# Minibinder substitutions against a D-inositol 3-phosphate glycosyltransferase

The binder covers a surface of D-inositol 3-phosphate glycosyltransferase from Microbacterium sp. that comprises a strand near the start of the target sequence, an adjoining loop and a largely nonpolar helix face near its end. The 63-residue minibinder lays three strands and their loops against the helix and pairs a fourth strand with the target's.

Target sequence: MLARHYPRTQAMTTVISNGVDTTRFTVPSEAERRDARSAIGVGDQDPLALFVGHEFDRKGLFVVLAALDELQDLRLHVVGGSPAAIDRARTQTRDRGLSGRVSFAGVGDPRSAYVAADVLVVPSRYEAAPLVLIEALSTGVPFVSGTSGIGADLIAQGAPGVACDIEYESVARAVRAMISRRSEEGRPLSQERCRAVASRYDWTPIARQYVDLARDVMRR

Starting binder: MRRREVRIDVEYEEGGKRKSFEPVVTFVSDDDDDDDDEDVSIDFDPKTFPKNANTLTATAHLV

Predicted starting complex, target first:
């Protein structure tokens, strides 16, 4: 009995990051930033935090609400959530005396929210929302994230970000640190540092990695 | 000019479950022209990629 095999067949495996459209998510003009902030009732000098996510408990929203008591000048804008989740979050906002400091946009395109924001805050215990961190960086917005997942990797690459524990004092310290750091270096330099890391995740360099993989398997 | 197809399977984990899709079909030429390897074309739509996974495992197969 003769067995035949095809010696040419080869598979090549590699890890390739997911991508972000860095043309769609880019540093806004001053006019674009002003318009986005005006649409949510935030003045030019008001510090604005952004939260993006649908599962408020899992993504740490209520820990962020608790942290606002230690961040008196900070406004919070929330993108995502079902109507029921938003109703619950509004009740907790009112119970904490935060009604004038927290706004809820519901489910939608977060692009204008990134344009408005000074810091993205997603202290998730889980490996959630990797693209949100990169989208924010691509828009020139630094972040506060949990201690695991893509946030730590982005920080190791030089991204402006702070990792925190999922408890309100840690969140408040991290947000204060990011706001202070951004104020000291200035927004243009902070935005440039955000973009430098985010650019590695544009679909152009990502697509090139797929091209290179195809070339490599042809050469085997 | 001969064309050879490379298929790329992409695998990721979402919610602790392993998932996969085939977002990319490439066409490469393998004739006698030394520039054929640089004529690789790739067509993929970013919208087909998962929104809740950052790290993807890509496996290329020569067909």
């Amino acid at each position: 009995m003769l067995a035949r095999h095809y010696p040419r067949t080869q598979a090549m495996t590699t890890v390739i990051s997911n991508g972000v459209d860095t043309t769609r998510f880019t540093v806004p003009s001053e006019a674009e930033r002003r318009d986005a902030r005006s649409a949510i009732g935030v003045g030019d000098q008001d510090p604005l935090a952004l939260f993006v996510g649908h599962e408020f408990d899992r993504k740490g929203l209520f820990v962020v609400l608790a942290a606002l008591d230690e961040l008196q000048d900070l406004r919070l804008h929330v993108v995502g959530g079902s109507p029921a989740a938003i109703d619950r979050a509004r009740t907790q906002t009112r119970d904490r005396g935060l009604s004038g400091r927290v706004s809820f946009a519901g489910v939608g395109d977060p692009r204008s929210a990134y344009v408005a924001a000074d810091v993205l805050v997603v202290p998730s215990r889980y490996e959630a929302a990797p693209l949100v961190l990169i989208e924010a960086l691509s828009t020139g917005v630094p972040f506060v994230s949990g201690t695991s997942g893509i946030g730590a990797d982005l920080i190791a690459q030089g991204a402006p970000g702070v990792a925190c524990d999922i408890e309100y004092e840690s969140v408040a310290r991290a947000v204060r640190a990011m706001i202070s750091r951004r104020s000291e270096e200035g927004r243009p330099l902070s935005q440039e540092r955000c973009r430098a890391v985010a650019s590695r995740y544009d679909w152009t360099p990502i697509a090139r990695q797929y091209v290179d993989l195809a070339r490599d398997v042809m050469r085997r | 000019m001969r064309r050879r197809e490379v298929r790329i399977d992409v695998e990721y984990e979402e919610g602790g479950k392993r998932k996969s899709f085939e977002p990319v079909v490439t066409f490469v030429s393998d004739d006698d022209d030394d520039d054929d390897d640089e004529d690789v074309s790739i067509d993929f739509d970013p919208k087909t990629f998962p929104k809740n996974a950052n790290t993807l495992t890509a496996t290329a197969h020569l067909v």

All structures and outcomes here reflect a computational prediction of the interface, and none is a laboratory measurement. Each trial makes three substitutions in the incumbent, the best binder so far, and is compared with it. Residues belong to the binder unless identified as the target's.

## 1. Arg4Ile/Phe49Tyr/Pro50Leu

Arg4Ile/Phe49Tyr/Pro50Leu is expected to reduce affinity sharply. In the incumbent, first-strand Arg4 rests on target Met218, while loop residues Phe49 and Pro50 respectively pack against target Trp203 and Tyr210 and make a backbone hydrogen bond to target Asn18. The variant has no reliable placement, so the loss cannot be traced.

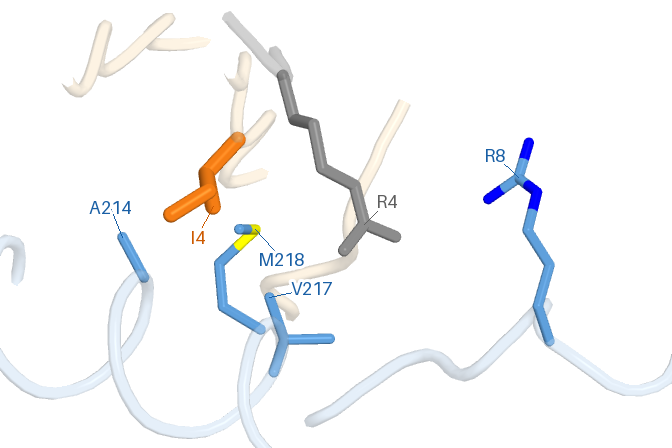
Arg4Ile near target Val217 and Met218, with the variant overlaid on the incumbent's pose and the old side chain gray, the new one orange and target residues blue. These views use one predicted model apiece and draw its polar contacts as dashes; the text goes by what most predictions agree on, which may be fewer bonds.

## 2. Arg4Phe/Ile8Tyr/Ala53Ile

A large reduction in affinity is expected from Arg4Phe/Ile8Tyr/Ala53Ile. The substitutions affect the contact with target Met218, the packing of first-strand Ile8 on target Tyr210, and loop residue Ala53, whose backbone bonds to target Asn18. Added bulk may be hard to accommodate, but the binding arrangement is too uncertain to tell.

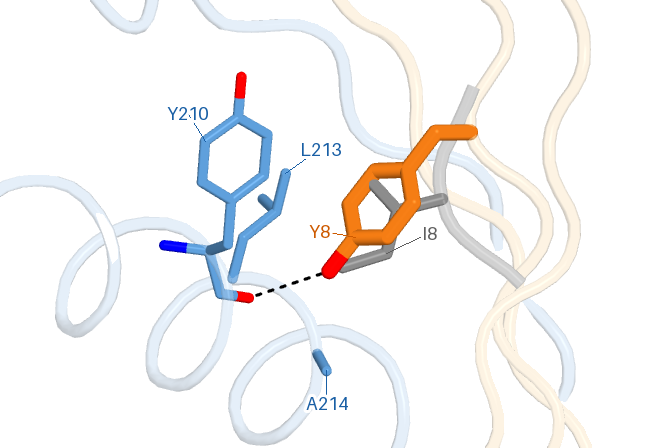
Ile8Tyr beside target Tyr210, Leu213 and Ala214.

## 3. Arg4Ile/Lys51Tyr/Thr59Tyr

Arg4Ile/Lys51Tyr/Thr59Tyr is expected to reduce affinity substantially. Ile4 keeps target Met218 and adds target Tyr6. Loop residue Lys51 only grazes target Leu131, whereas Tyr51 packs against it and hydrogen-bonds to target Glu135. On the fourth strand, Tyr59 replaces a hydrogen bond to target Thr13 with packing. That lost bond and several lost helix contacts may outweigh the gains.

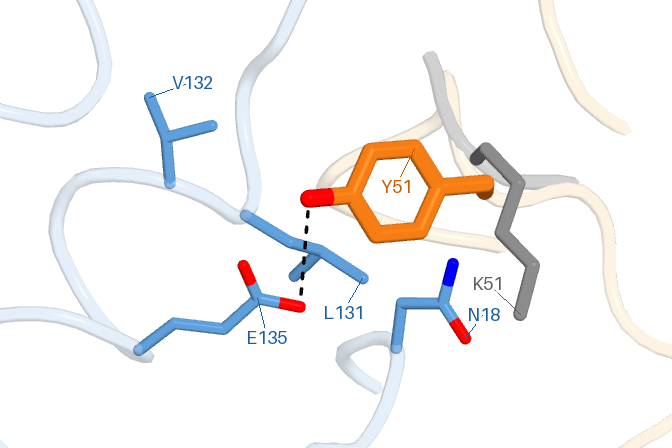
Lys51Tyr with target Leu131 and Glu135.

## 4. Ala58Gly/Thr59Trp/Ala60Ile

For Ala58Gly/Thr59Trp/Ala60Ile, the expectation is greatly reduced affinity. The fourth-strand alanines pair with the backbone of target Thr14 and Met12, with Ala58 packing on target Ile16 and Tyr210, and Ala60 on target Leu213 and Val217. No dependable pose emerges. Glycine could loosen the strand, isoleucine could crowd the helix, and tryptophan lacks the hydroxyl of Thr59.

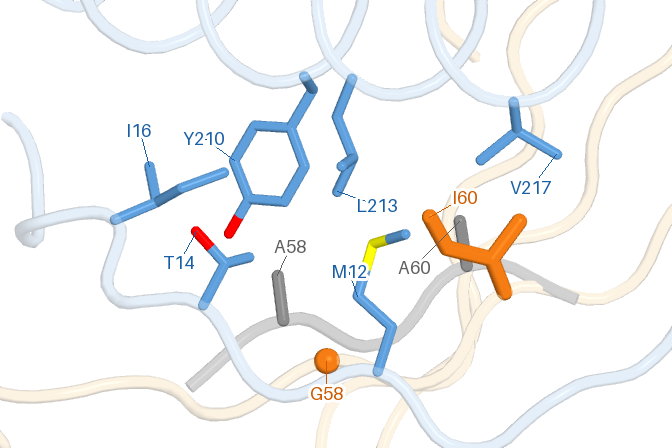
Ala60Ile and Ala58Gly among target Met12, Thr14, Tyr210 and Leu213.

## 5. Thr55Leu/Leu56Met/Ala58Asn

Thr55Leu/Leu56Met/Ala58Asn is expected to reduce affinity. Fourth-strand pairing survives, and Leu55 turns a glancing contact with target Val15 into packing, but Met56 loses packing on target Asn18. Asn58 adds hydrogen bonds to target Thr14 and Tyr210, which may not repay the cost of burying an amide in alanine's place.

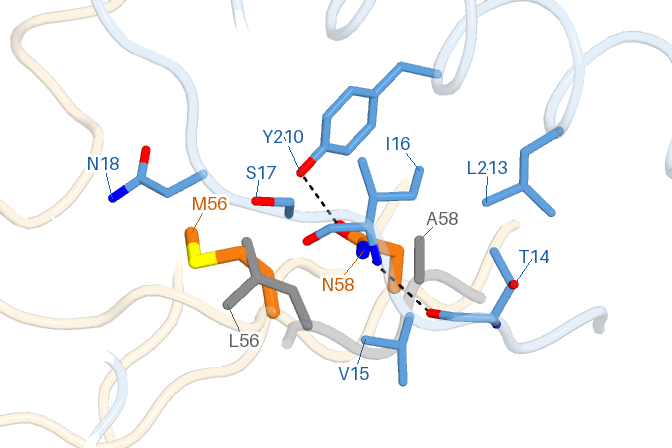
Ala58Asn and Leu56Met near target Thr14, Ile16, Asn18 and Tyr210.

## 6. Val28Leu/Val40Phe/Val63Tyr

Val28Leu/Val40Phe/Val63Tyr is expected to leave affinity about the same, and the incumbent stays. Second-strand Leu28 still meets target Met218, third-strand Phe40 still meets target Val211 and Arg215, and the terminal residue finds no consistent partner either way. The larger side chains appear tolerated but reach nothing new.

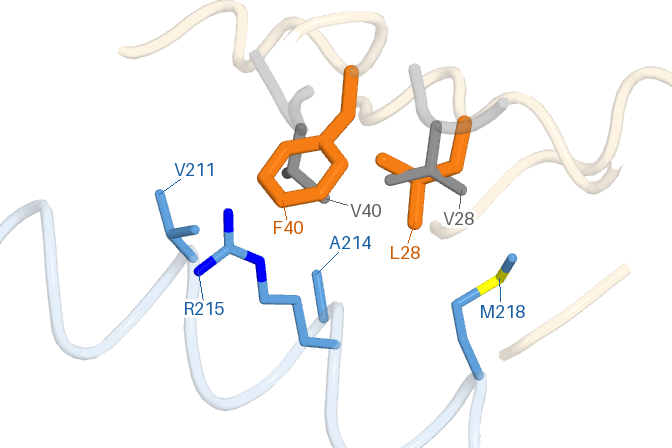
Val40Phe and Val28Leu against target Val211, Arg215 and Met218.

## 7. Phe49Trp/Thr57Ile/His61Phe

Reduced affinity is expected for Phe49Trp/Thr57Ile/His61Phe. Trp49 retains target Trp203 and Tyr210. On the fourth strand, Ile57 remains peripheral, and Phe61 packs on target Ala11, which histidine merely brushes. Elsewhere, Asp37 gains a salt bridge with target Arg215, but Val40 loses target Val211 and Ala58 loses target Ile16, suggesting a slightly altered fit.

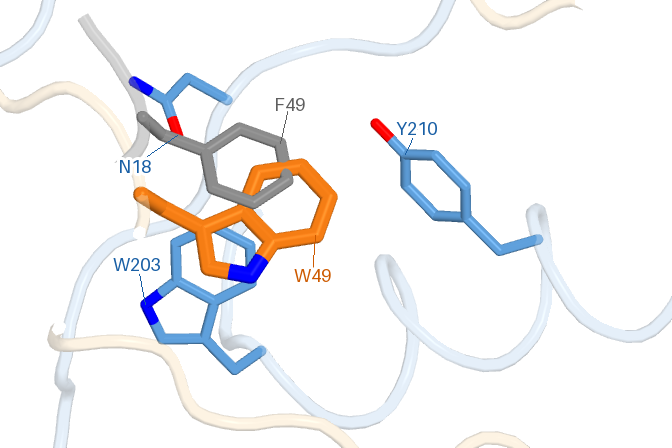
Phe49Trp beside target Trp203 and Tyr210.

## 8. Arg4Leu/Thr57Gln/Ala58Asn

Arg4Leu/Thr57Gln/Ala58Asn is expected to reduce affinity severely, and the variant cannot be placed with confidence. Thr57 has little target contact to lose. The other substitutions again remove the arginine on target Met218 and put an amide where alanine meets target Ile16 and Tyr210, so either could contribute.

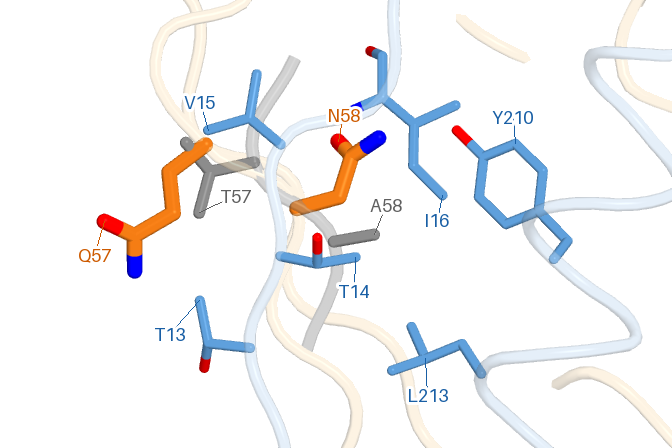
Ala58Asn and Thr57Gln near target Thr14, Ile16 and Tyr210, with the variant overlaid on the incumbent's pose.

## 9. Phe49Leu/Lys51Leu/Asn54Met

Little change in affinity is expected from Phe49Leu/Lys51Leu/Asn54Met, which is not carried forward. Leu49 keeps target Trp203 but loses target Tyr210, while Leu51 settles on target Leu131. In the same loop, Met54 preserves asparagine's contacts with target Asn18, Pro130 and Ile150 and adds target Leu131, Ile134 and Tyr201. The wider nonpolar coverage may offset the missing ring.

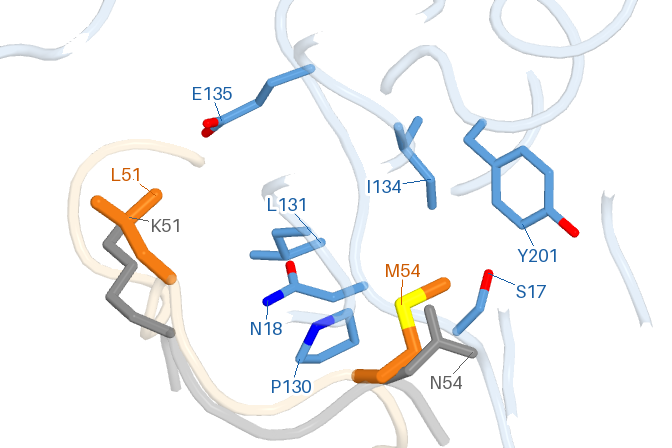
Asn54Met and Lys51Leu with target Pro130, Leu131, Ile134 and Tyr201.

## 10. Ile8Val/Phe44Met/Phe49Met

Ile8Val/Phe44Met/Phe49Met is expected to reduce affinity. Val8 still touches target Tyr210, but loop residue 44 exchanges target Trp203 and Ala207 for target Tyr210, and Met49 retains only target Trp203. Two flexible methionines probably cover this aromatic patch less well than two flat rings.

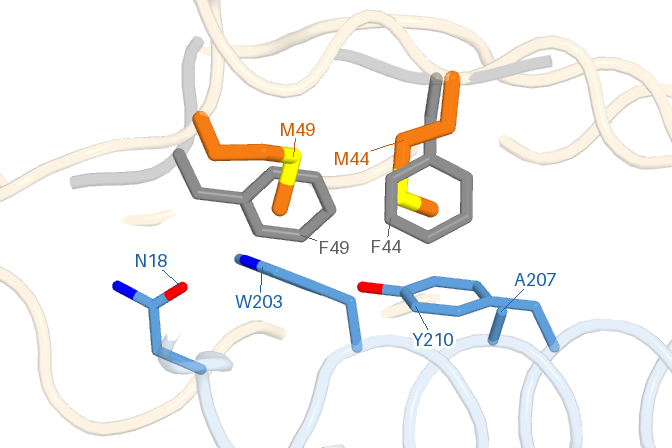
Phe44Met and Phe49Met by target Trp203, Ala207 and Tyr210.

## 11. Ile8Tyr/Phe49Trp/Leu56His

With Ile8Tyr/Phe49Trp/Leu56His, affinity is expected to be markedly reduced. Tyr8 adds packing on target Leu213 and hydrogen bonds to the helix backbone, Trp49 adds a hydrogen bond to target Asn18, and His56 keeps leucine's contacts. Val6 and Val10 lose target Val217 and Tyr210 respectively. These contacts do not clearly explain the size of the loss, though burying polar groups may be costly.

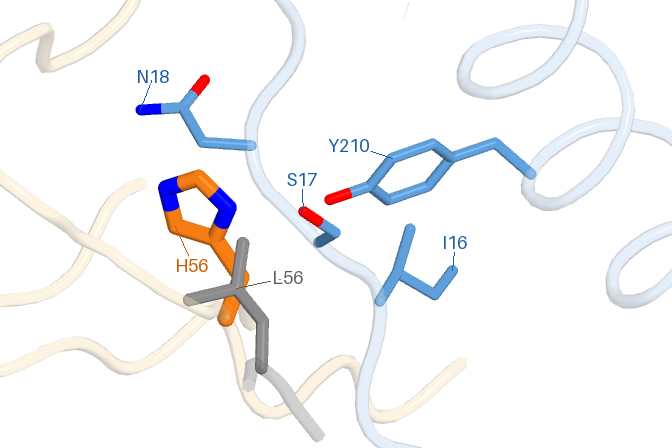
Leu56His near target Ile16, Ser17 and Asn18.

## 12. Pro46His/Phe49Gly/Leu56Val

Pro46His/Phe49Gly/Leu56Val is expected to reduce affinity greatly. Loop residue 46 stays on target Trp203, and Val56 shifts its packing from target Asn18 to target Ile16. Gly49 has no side chain to meet target Trp203 or Tyr210, and uncovering both rings is a plausible cause.

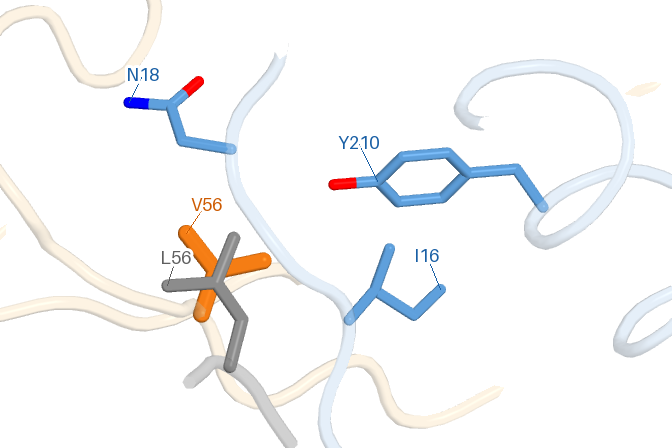
Leu56Val beside target Ile16 and Asn18.

## 13. Phe49Tyr/Thr55Phe/Thr59Tyr

The expected effect of Phe49Tyr/Thr55Phe/Thr59Tyr is reduced affinity. Tyr49 keeps both aromatic partners and hydrogen-bonds to target Tyr210, while Phe55 packs on target Val15 and Ser17. Tyr59 reaches target Arg8 but again gives up the hydrogen bond to target Thr13. Third-strand contacts with target Val211 and Arg215 also lapse, possibly cancelling the added packing.

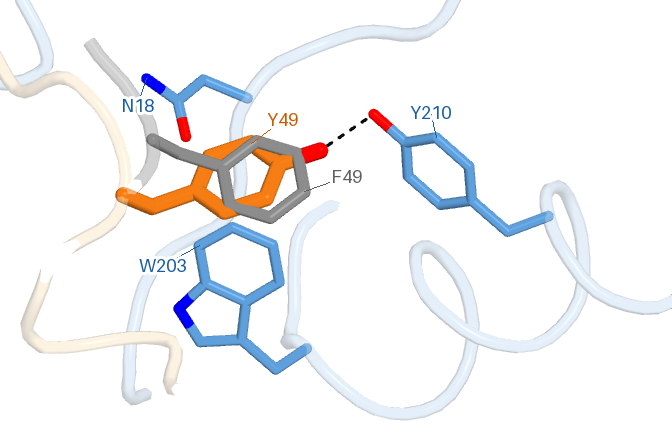
Phe49Tyr with target Asn18, Trp203 and Tyr210.

## 14. Pro50Val/Ala60Arg/Leu62Ile

A steep reduction in affinity is expected for Pro50Val/Ala60Arg/Leu62Ile, whose position on the target is unresolved. Arginine brings length and charge to alanine's nonpolar site on target Leu213 and Val217, a likely mismatch. Losing proline could also loosen the loop at target Asn18, and isoleucine could disturb the fourth strand's packing on target Met218.

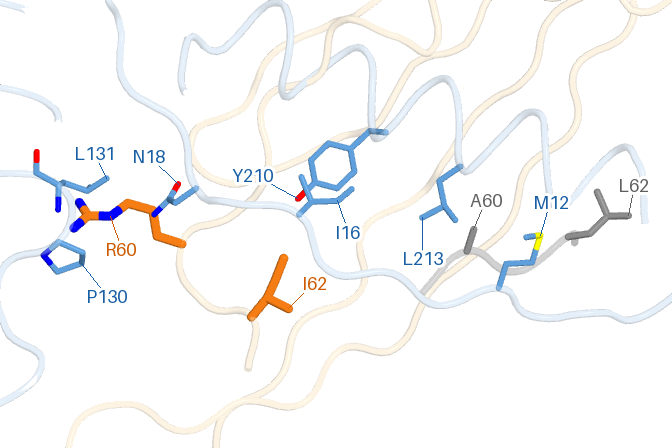
Ala60Arg and Leu62Ile with target Met12 and Leu213, the variant overlaid on the incumbent's pose.

## 15. Val24Glu/Phe49Leu/Ala60Leu

Val24Glu/Phe49Leu/Ala60Leu is expected to reduce affinity substantially. Second-strand residue 24 loses a faint contact with target Tyr210, and Leu49 again misses that ring. Leu60 keeps its strand pairing and target Leu213 but trades target Val217 for target Ala214, while Arg4 leaves target Met218. Together with trials 4 and 14, this suggests limited room at position 60.

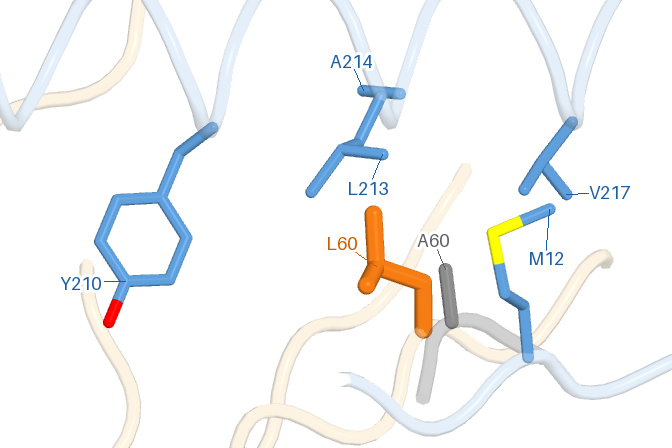
Ala60Leu among target Leu213, Ala214 and Val217.

## 16. Glu11Phe/Asn54Gly/Leu56Phe

Glu11Phe/Asn54Gly/Leu56Phe is expected to enhance affinity and becomes the incumbent. First-strand residue 11 has no lasting target contact before or after. Gly54 gives up packing on target Pro130 and Ile150, keeps its pairing with target Asn18 and adds a backbone hydrogen bond to target Ser17. Phe56 retains leucine's contacts with target Ile16 and Asn18. Glycine may ease the turn into the fourth strand, but the contacts do not identify the source of the gain.

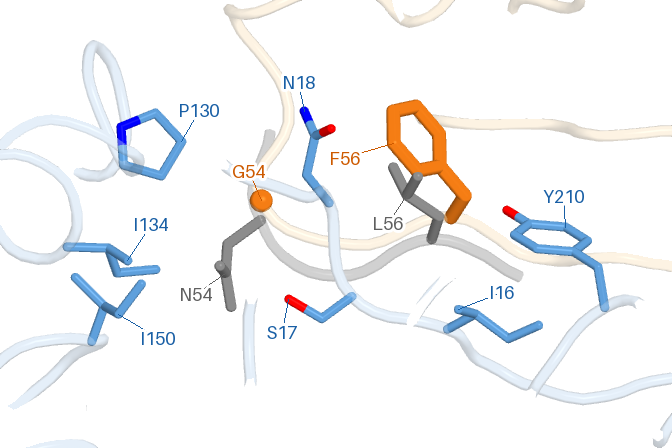
Asn54Gly and Leu56Phe near target Ile16, Ser17, Asn18 and Pro130.

## 17. Pro23Ile/Ile42Met/His61Tyr

Enhanced affinity is expected from Pro23Ile/Ile42Met/His61Tyr, which is carried forward. Second-strand Ile23 packs on target Tyr210, where proline makes no stable contact. Third-strand Met42 keeps target Tyr210 and Val211 and extends to target Ala207. Tyr61 lies against target Arg8 and Ala11, replacing histidine's marginal contacts. Gly54 loses its bond to target Ser17, but broader packing, and perhaps a more regular strand without proline, could account for the gain.

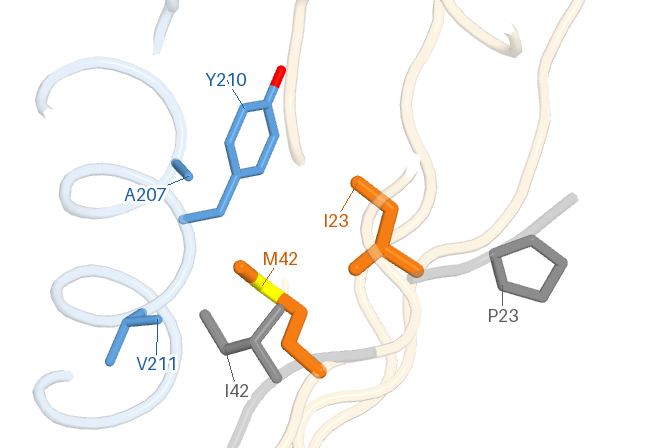
Ile42Met and Pro23Ile against target Ala207, Tyr210 and Val211.

## 18. Glu38Asp/Pro46Lys/Thr59Asn

Glu38Asp/Pro46Lys/Thr59Asn is expected to leave affinity essentially unchanged, so the incumbent is retained. Shortening loop residue 38 removes its salt bridge with target Arg215, while Lys46 forms one with target Asp21 and still packs on target Trp203. Asn59 preserves the hydrogen bond to target Thr13. The exchanged salt bridges may roughly balance.

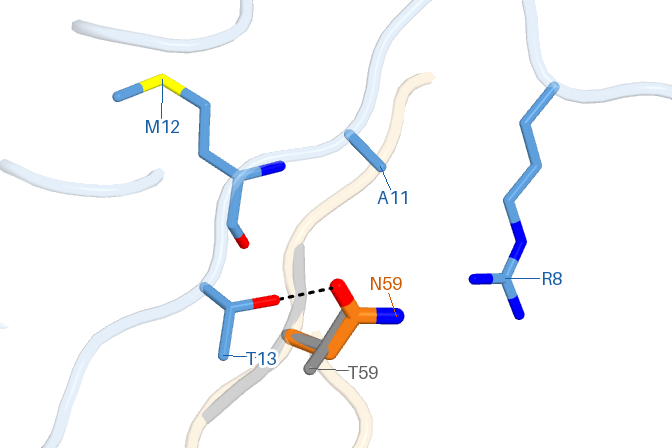
Thr59Asn near target Met12 and Thr13.

## Final design

The best design comes from trial 17 and carries Glu11Phe/Pro23Ile/Ile42Met/Asn54Gly/Leu56Phe/His61Tyr. Its interface is predicted with confidence, and its affinity is expected to be greatly enhanced over the start.

Final binder: MRRREVRIDVFYEEGGKRKSFEIVVTFVSDDDDDDDDEDVSMDFDPKTFPKNAGTFTATAYLV

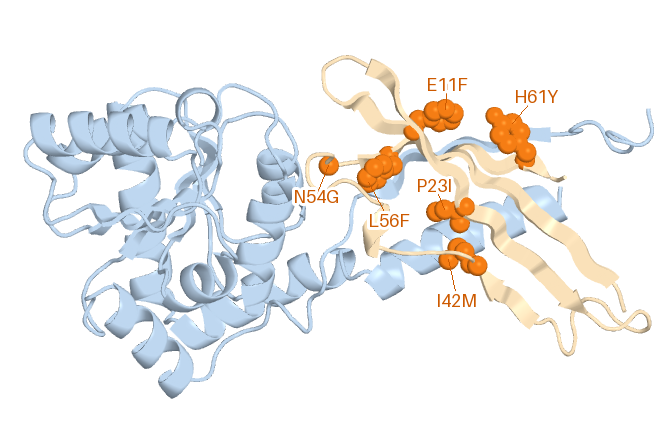
The whole final complex, with the target pale blue, the binder pale orange and side chains that differ from the start as orange spheres.

## What the target favors

Because substitutions come in groups, preferences at single positions are inferences. The predictions favor backbone pairing of binder residues 54, 56, 58 and 60 with target Asn18, Ile16, Thr14 and Met12. Alanine suits positions 58 and 60, which face the helix, and a small hydrogen-bonding side chain, threonine or asparagine, suits position 59. Gly54, Phe56 and Tyr61 each belong to a favored combination.

Over the helix, the predictions favor nonpolar coverage: Phe44 and Phe49 on target Trp203 and Tyr210, Ile8 and Ile23 on target Tyr210, Met42 across target Ala207, Tyr210 and Val211, and Val6, Phe27 and Leu62 around target Met218. Arg4 is worth keeping there, since every variant with a nonpolar replacement is expected to have much lower affinity.

The predictions disfavor larger residues at positions 58 and 60, tyrosine at 8, bulky aromatics at 59 and replacing Phe49, for which only one leucine-containing variant breaks even. They also caution against adding hydrogen-bonding groups within the nonpolar interface, where new bonds repeatedly accompany lower predicted affinity.